A methionine on a strand of the target lay at the heart of this site, where the antibody's third heavy-chain loop paired with that strand, backbone to backbone, beside a helix. The target was a DUF1659 domain-containing protein from Dellaglioa algida, possibly just one domain of it. All structures and binding effects here came from prediction, so they are plausible estimates and not measurements.

Target sequence: MSKTWVKTNVIVEGLSTDGVERKRSFANITENASNEAIAQLGATVASLTGDNTVKMTIRTESSILA

Starting antibody Fv: VH: QVQLQESGPGLVKPSETLSLTCTVSGGSISSSYDTWGWIRQPPGKGLEWIGSIYYTGSTNYNPSLKSRVTISVDTSKNQFSLKMNSMTAADTAVYYCARGAPYYPSPNEIVFPSKFDYWGQGTLVTVSS VL: QSALTQPPSVSGAPGQRVAISCTGSSAYIGDDNSVHWYQQLPRTAPKLLIYGNSNRPSGVPDRFSGSQSGTSASLVITGLQPEDEADYFCQSRVNIGPNGVFGTGTKVTVL

Backbone model:
């Protein structure tokens, strides 16, 4: 039984200074992206949007072959 | 070991601008995951967060102070700075700089805002004519 | 309403248990492991004491413990010692609002 990486997505949860919550989904994250590189995406989103990045969720999809 | 040290004048006249610098040693401010914050404490009072900055220049400010605060970063000097305009006696406080580090509760989660795990010693700023 | 509220002071004799509450709205305290606590000894900078509700950094004795329920968090000190006499501050999960980052502070007095 083998497991083959398919894709990684990251959900960036932002919070504006007036308390508005926003979620942004990012596809095409490389298989070997470090937690530090993914956290840098959160910092970049904060810089571009003016929101605070408050949480990031990493979702990895793999296929299983028998 | 990360160490932070505040520097700047201890006395500021009313209506003038406070300018403080925090020098980071034992680690790099260009580590893109941390935030670099300013917190103040009036004598005998509690802690008030002023604002924080990522190394990219992205800032977050306490809304009650935002109109008169500017935080900046100079990665080549491993420093970040605070400017606060229109100082009054109510701004007399010990000013701290601190590192905010992210928290990883699980392999798939990164939580912000970060814990302040390293603090400078603080510098007293008195606003007096 | 939007502040993180702590009792102004608590006291105990050496060896006793004291508890410090930190209460706010759901905007500041929720079920996401984000409450941090700081100890400030007299005339010193604050020090991280507890992070993520209940985790102790290296060097913090196990007599310090934290928990969260609903919109309230608690710091408990068991086996109270004279060196625990300090101010204690909680911190919210977000850096917003004029007083929403830090609680109002609690002075612990050892009798």
């Amino acid at each position: 039984m083998s497991k083959t990486w398919v894709k990684t997505n990251v959900i960036v949860e932002g919070l504006s200074t007036d308390g508005v919550e926003r979620k942004r989904s990012f596809a095409n994250i490389t298989e070997n992206a470090s937690n530090e590189a993914i956290a840098q995406l959160g910092a970049t989103v904060a810089s571009l949007t003016g929101d605070n990045t408050v949480k990031m969720t990493i979702r990895t999809e793999s296929s299983i072959l028998a | 070991q990360v160490q932070l040290q505040e520097s700047g004048p201890g006395l500021v006249k009313p209506s003038e601008t406070l300018s403080l610098t925090c020098t980071v040693s034992g680690g790099s401010i260009s580590s893109s995951y941390d935030t670099w914050g300013w917190i103040r404490q009036p004598p005998g009072k509690g802690l008030e967060w002023i604002g924080s900055i990522y190394y990219t220049g992205s800032t977050n400010y306490n809304p009650s102070l935002k109109s008169r605060v500017t935080i900046s970063v100079d990665t080549s000097k491993n420093q970040f700075s605070l400017k606060m305009n229109s100082m009054t006696a109510a701004d007399t406080a010990v000013y701290y700089c601190a590192r905010g580090a992210p928290y990883y509760p699980s392999p798939n989660e990164i939580v912000f805002p970060s814990k302040f795990d390293y603090w400078g010693q603080g510098t007293l700023v008195t606003v007096s004519s | 309403q939007s502040a993180l509220t702590q009792p102004p002071s608590v006291s105990g004799a050496p060896g006793q248990r004291v508890a410090i509450s930190c209460t706010g709205s759901s905007a500041y305290i929720g079920d996401d492991n984000s409450v941090h606590w700081y100890q400030q000894l007299p005339r010193t900078a604050p020090k991280l004491l507890i992070y993520g509700n209940s985790n102790r950094p290296s060097g913090v004795p196990d007599r310090f413990s934290g928990s969260q329920s609903g919109t309230s968090a608690s710091l408990v000190i068991t086996g109270l010692q004279p060196e625990d006499e300090a101010d204690y501050f909680c911190q919210s999960r977000v850096n917003i609002g004029p007083n929403g980052v830090f609680g109002t502070g609690t002075k612990v007095t050892v009798l």

HC and LC mark the binder's heavy and light chains, each numbered sequentially instead of by an antibody scheme. At the start, HC Asn108, Ile110 and Phe112 of CDR-H3 made backbone hydrogen bonds with target Ile58, Met56 and Val54, respectively. HC Glu109 formed a salt bridge with target Lys55, while HC Tyr33 and Tyr54 rested on the helix. Each trial was compared with the parent sequence, the best design up to that point.

## Trial 1

HC S32D+F112G came out behind in the prediction and was dropped. In the parent sequence, HC Phe112 packed against target Thr53, Val54 and Met56, while HC Ser32 in CDR-H1 only grazed target Glu36. The variant could not be placed on the target with confidence. Glycine removes the ring and loosens the backbone, which may have undermined the strand pairing, but an aspartate near Glu36 could also have been repelled.

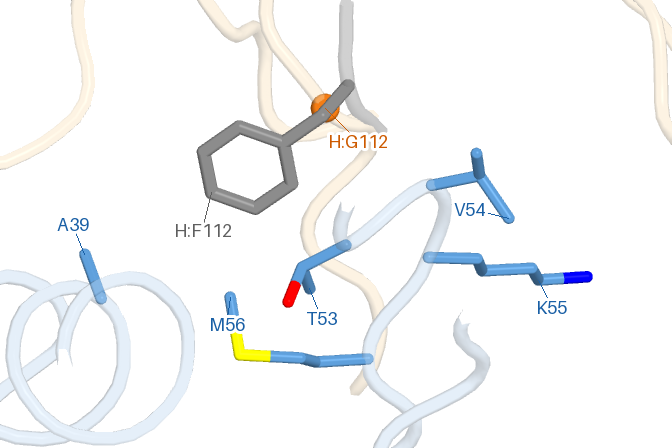
HC F112G near target Thr53, Val54 and Met56, with the old side chain gray, the new one orange and the target blue. Only one of the repeated predictions is pictured each time, with dashes for its possible hydrogen bonds; a bond that most other predictions lack is treated as absent in the text.

## Trial 2

With HC T56F+Y104R+I110M, predicted binding stayed about level, and the parent sequence was kept. The pose shifted, and two positions without steady contacts found partners on the helix: HC Phe56 in CDR-H2 met target Ala43, and HC Arg104 in CDR-H3 hydrogen-bonded to target Asn35. HC Met110 kept the backbone bond to target Met56 and added packing on Asn35, Ala39 and Met56. The extra contacts brought no net gain, perhaps because ordering long, flexible side chains has a cost.

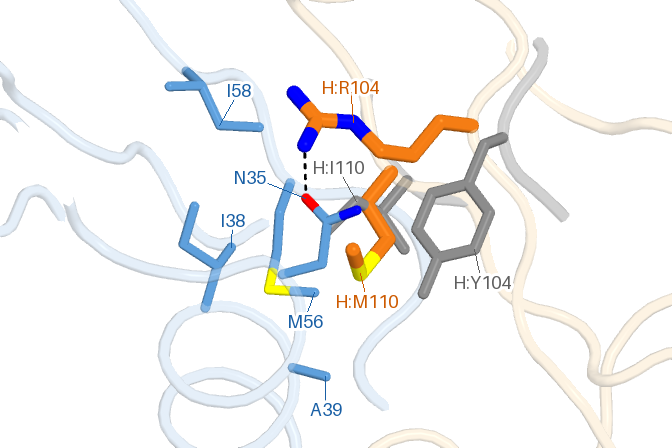
HC I110M+Y104R beside target Asn35, Ile38, Ala39 and Met56.

## Trial 3

HC Y33L+Y55R left the modelled interaction essentially unchanged and was not kept. HC Tyr33 in CDR-H1 had packed on target Glu36 and Ala39 and hydrogen-bonded to the Glu36 backbone, whereas leucine retained only Ala39. HC position 55 in CDR-H2 had no steady contact with either side chain. Elsewhere, HC Phe112 reached target Gly42, and LC Arg93 and Val94 engaged target Val54. These gains may have offset the loss, or the tyrosine's hydrogen bond may have been worth little.

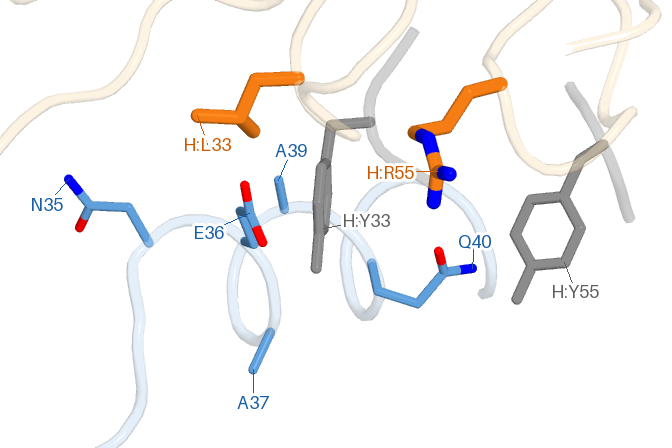
HC Y33L+Y55R with target Glu36, Ala39 and neighboring residues.

## Trial 4

HC S58M+V111W with LC D32Y was predicted to bind more tightly and became the parent sequence. HC Met58 in CDR-H2 reached target Ala46, where serine had made no steady contact. HC Trp111 lay against target Lys55, whereas valine had only brushed Val54. LC Tyr32 in CDR-L1 came just within reach of target Glu13 and Lys23.

The pose also moved, bringing HC Tyr104, Ile110 and Phe112 onto helix residues Asn35, Ile38 and Gly42, respectively. Methionine suits a small nonpolar patch, an indole can cover a lysine's aliphatic stem, and losing aspartate may ease repulsion from Glu13. No single edit could be credited.

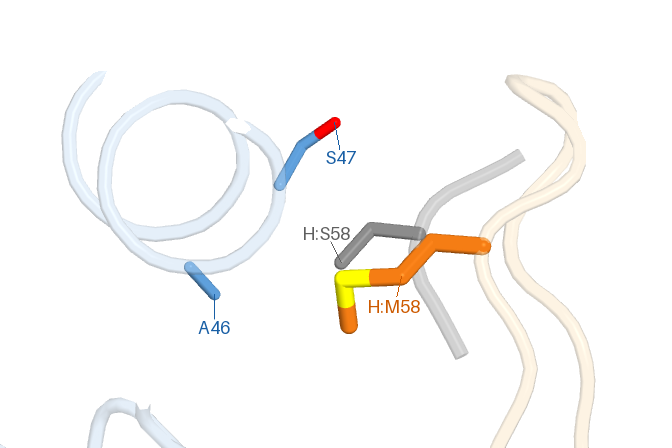
HC S58M next to target Ala46 and Ser47.

## Trial 5

The single edit LC R93Q was predicted to weaken binding sharply and was discarded. LC Arg93 in CDR-L3 had packed against target Val54, and with glutamine no reliable pose emerged. Arginine's long side chain may have been needed to reach the strand, or to support the neighboring binder loops. No salt bridge to the target was seen that would explain a need for its charge.

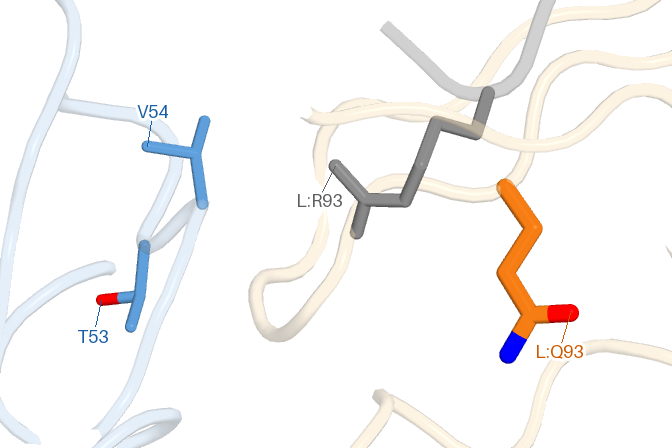
LC R93Q beside target Thr53 and Val54.

## Trial 6

LC G97L came out ahead in the prediction and was carried forward. Neither glycine nor leucine at this CDR-L3 position touched the target steadily, so the contacts did not explain the gain. One possibility is that leucine restricted the loop and steadied its neighbors, LC Ile96 and Pro98, which faced the target.

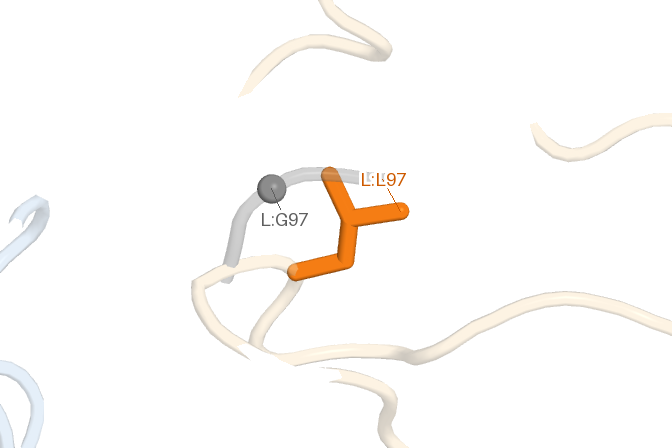
LC G97L, with the old binder laid onto the new pose and no target residue close enough to draw.

## Trial 7

The modelled interaction got much weaker with HC Y104I and LC P98T, so neither was kept. HC Tyr104 had lightly touched target Asn35 and LC Pro98 had packed on target Asn52, but neither replacement held a steady contact. In the shifted pose, HC Asn60 lost its hydrogen bond to Asn52 and HC Ile110 left target Ile38. HC Tyr33 moved from target Glu36 to Asn35, and HC Met58 picked up target Gln40. Either edit could have unseated the binder.

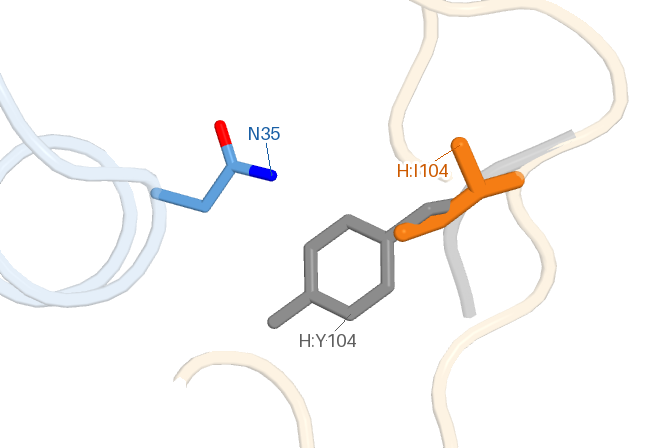
HC Y104I near target Asn35.

## Trial 8

LC I96V+P98T fell far behind in the prediction, and the parent sequence stood. LC Ile96 had rested on Thr17 in a target loop, while valine met Leu15 and Gly19 instead. Threonine at LC 98 again failed to replace proline's contact with target Asn52. This second large setback involving P98T suggested that the rigid proline helped shape CDR-L3, although it was never changed alone.

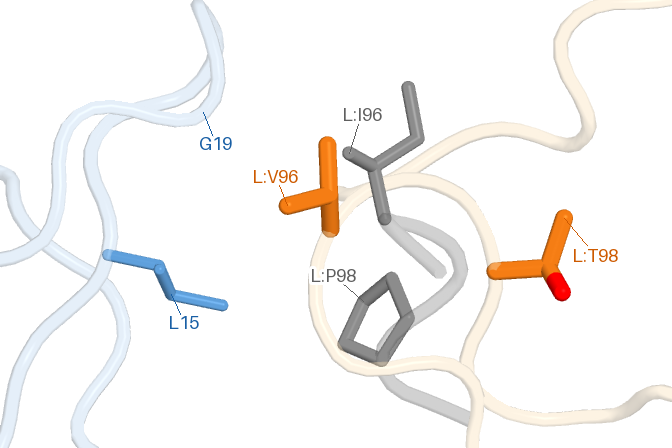
LC I96V+P98T near target Leu15 and Gly19, with the old binder laid onto the new pose.

## Trial 9

HC I110Y+W111L+F112I was predicted to bind far more weakly and was rejected. In the parent sequence, HC Ile110 packed on target Ile38, Ala39 and Ile58, HC Trp111 covered target Lys55, and HC Phe112 spanned target Ala39, Thr53, Val54 and Met56. The variant had no trustworthy pose. All three replacements were largely hydrophobic, so shape probably mattered: tyrosine may have crowded the space between helix and strand, while the smaller residues left gaps.

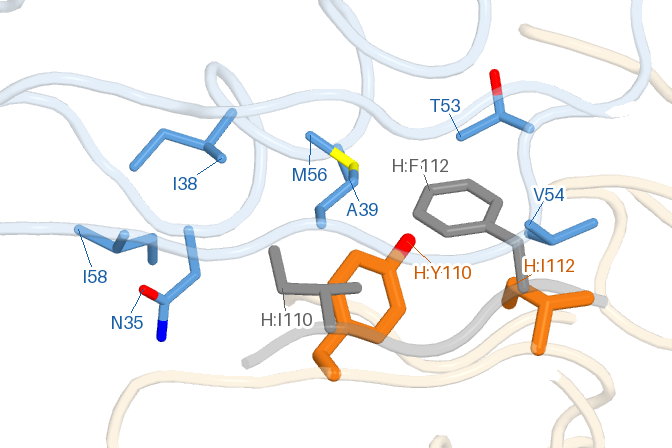
HC I110Y+F112I among target Ile38, Ala39, Val54, Met56 and Ile58.

## Trial 10

Predicted binding became much weaker with HC Y54E+I110L, which was also set aside. HC Leu110 kept the backbone bond to target Met56 and packed on Ala39 and Met56, but lacked isoleucine's contacts with Ile38 and Ile58. HC Phe112 lost its packing on Met56 too. In CDR-H2, HC Tyr54 no longer had a steady contact, and glutamate only skimmed target Ala46. Leucine's different branching may have fitted poorly, or a charge beside the nonpolar helix face may have been costly.

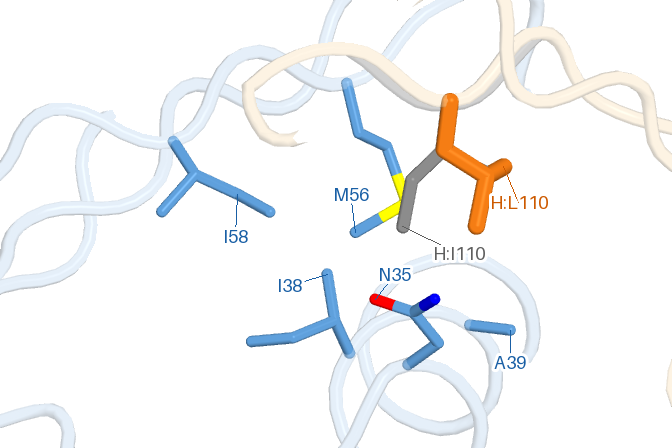
HC I110L with target Ile38, Ala39, Met56 and Ile58.

## Trial 11

HC M58Y with LC Y32K+I96L was predicted to weaken binding and was not adopted. HC Tyr58 extended methionine's contact with target Ala46 to Ser47 and Gly50. LC Tyr32 had been packing on and hydrogen-bonding to target Glu13, and lysine instead formed salt bridges with Glu13 and Glu21. LC Leu96 kept only a faint touch on target Thr17. Exposed salt bridges often gain little over contact with water, so they may not have repaid the lost ring and looser loop contact.

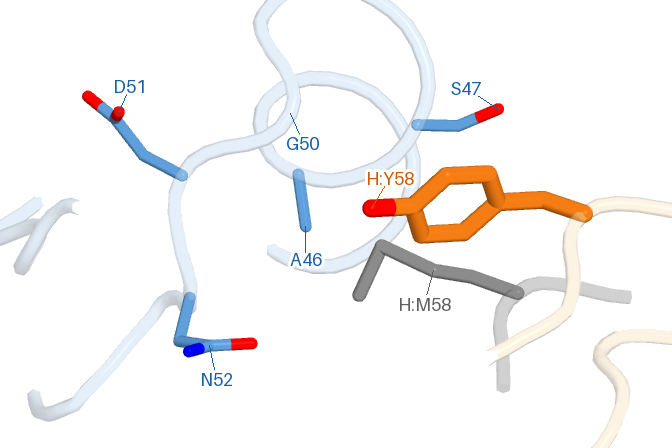
HC M58Y beside target Ala46, Ser47 and Gly50.

## Trial 12

On its own, LC I96V came out behind in the prediction and was dropped. Valine still packed on target Thr17, but HC Ile110 exchanged target Ile58 for Met56, and HC Phe112 lost target Ala39. Removing one carbon thus seemed to alter how CDR-H3 sat. The setback was smaller than in trial 8, suggesting that LC P98T had added a penalty there.

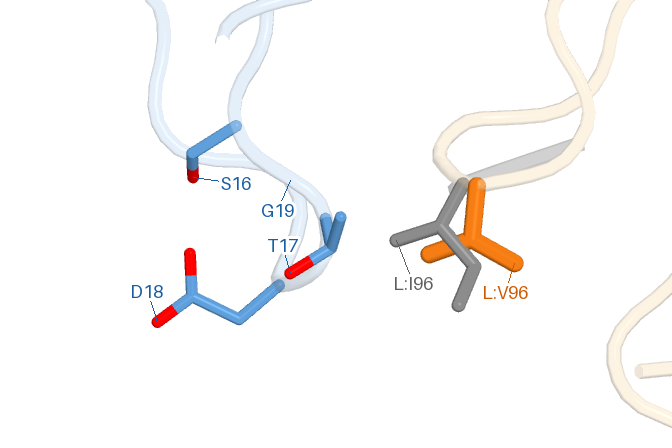
LC I96V against the target segment from Ser16 to Gly19, including Thr17.

## Trial 13

HC S32H+W111D made the modelled interaction far weaker, leaving the parent sequence in place. HC His32 packed on target Gln40 as serine had, and HC Ile110 gained packing on target Met56. HC Asp111, however, lost tryptophan's contact with target Lys55, formed no salt bridge in return and only grazed Val54. The missing indole was the likelier cause, though the two edits were not separated.

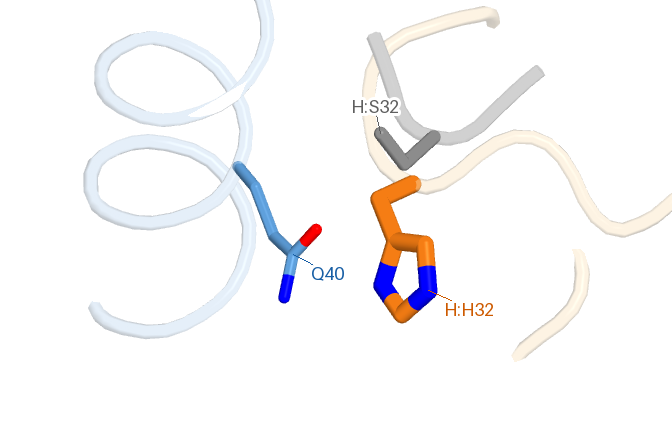
HC S32H next to target Gln40.

## Trial 14

HC Y104T alone was predicted to bind much more weakly and was discarded. Both side chains made only slight contact with target Asn35, so the contacts did not account for so large a change. Isoleucine here had also accompanied a large loss, whereas arginine was tolerated alongside other edits in an earlier parent sequence. This CDR-H3 position may need a long side chain, or may disfavor branching next to the backbone.

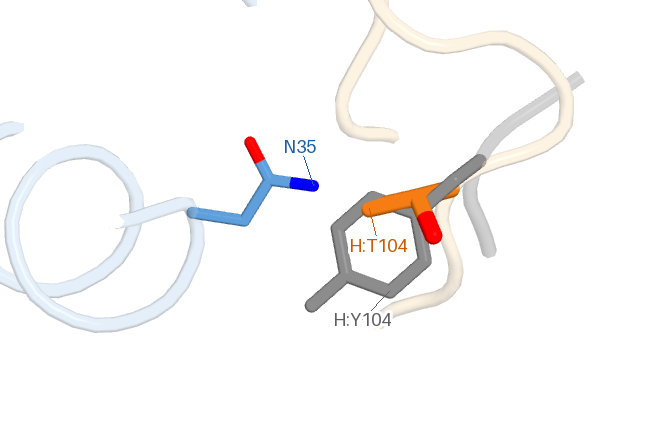
HC Y104T beside target Asn35.

## Trial 15

HC Y33S+Y55V was predicted to strengthen binding greatly and became the parent sequence. HC Ser33 kept the contact with target Ala39 and gave up tyrosine's packing on Glu36. HC position 55 again had no steady contact, before or after. Removing bulk may have let the helix settle closer to the binder, a benefit that leucine and arginine had not delivered in trial 3. The contacts did not show which edit mattered more.

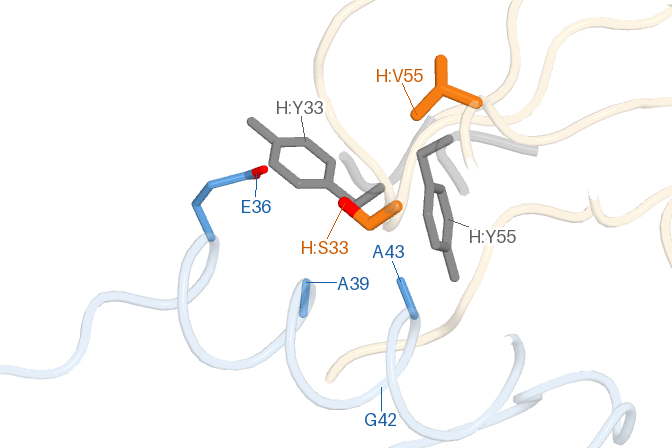
HC Y33S+Y55V near target Glu36, Ala39, Gly42 and Ala43.

## The resulting design

The best design carried HC Y33S+Y55V+S58M+V111W and LC D32Y+G97L. It came out far ahead of the start in the prediction, with a confidently modelled interface.

Final sequence: VH: QVQLQESGPGLVKPSETLSLTCTVSGGSISSSSDTWGWIRQPPGKGLEWIGSIYVTGMTNYNPSLKSRVTISVDTSKNQFSLKMNSMTAADTAVYYCARGAPYYPSPNEIWFPSKFDYWGQGTLVTVSS VL: QSALTQPPSVSGAPGQRVAISCTGSSAYIGDYNSVHWYQQLPRTAPKLLIYGNSNRPSGVPDRFSGSQSGTSASLVITGLQPEDEADYFCQSRVNILPNGVFGTGTKVTVL

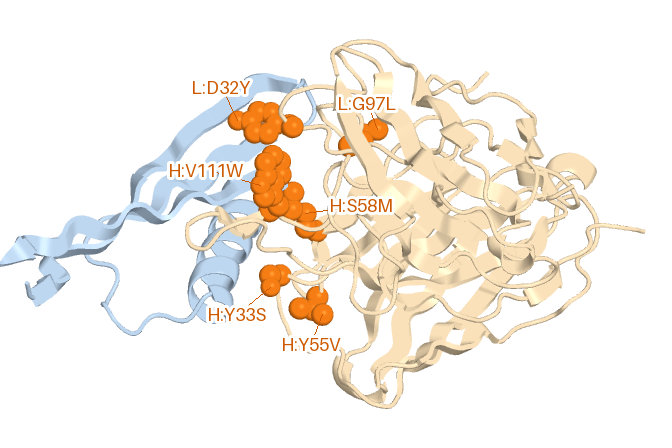
The whole final complex, with the target pale blue, the binder pale orange and side chains that differ from the start as orange spheres.

The predictions favored a CDR-H3 paired through its backbone with target Val54, Met56 and Ile58, and closely fitted with hydrophobic side chains. Isoleucine at HC 110 and phenylalanine at HC 112 bridged strand and helix, while tryptophan at HC 111 covered target Val54 and Lys55. Along the helix, the preferred design had tyrosine at HC 104 by target Asn35 and a small serine at HC 33 against Ala39, with valine at HC 55 off the interface. Methionine at HC 58 lay across target Ala46 and Gly50 to Asn52, and HC Asn60 hydrogen-bonded to Asn52.

On the light chain, the predictions favored Tyr32 against target Glu13 and Glu21, Arg93 on Val54, Ile96 on Thr17 and Pro98 on Asn52, with leucine at LC 97 possibly supporting the loop. The clearest things to avoid, each tested alone, were glutamine at LC 93, valine at LC 96 and threonine at HC 104. Combined edits also argued against reshaping HC 110 to 112, replacing LC Pro98, or trading aromatic rings for charges aimed at the target's Lys55 or glutamates.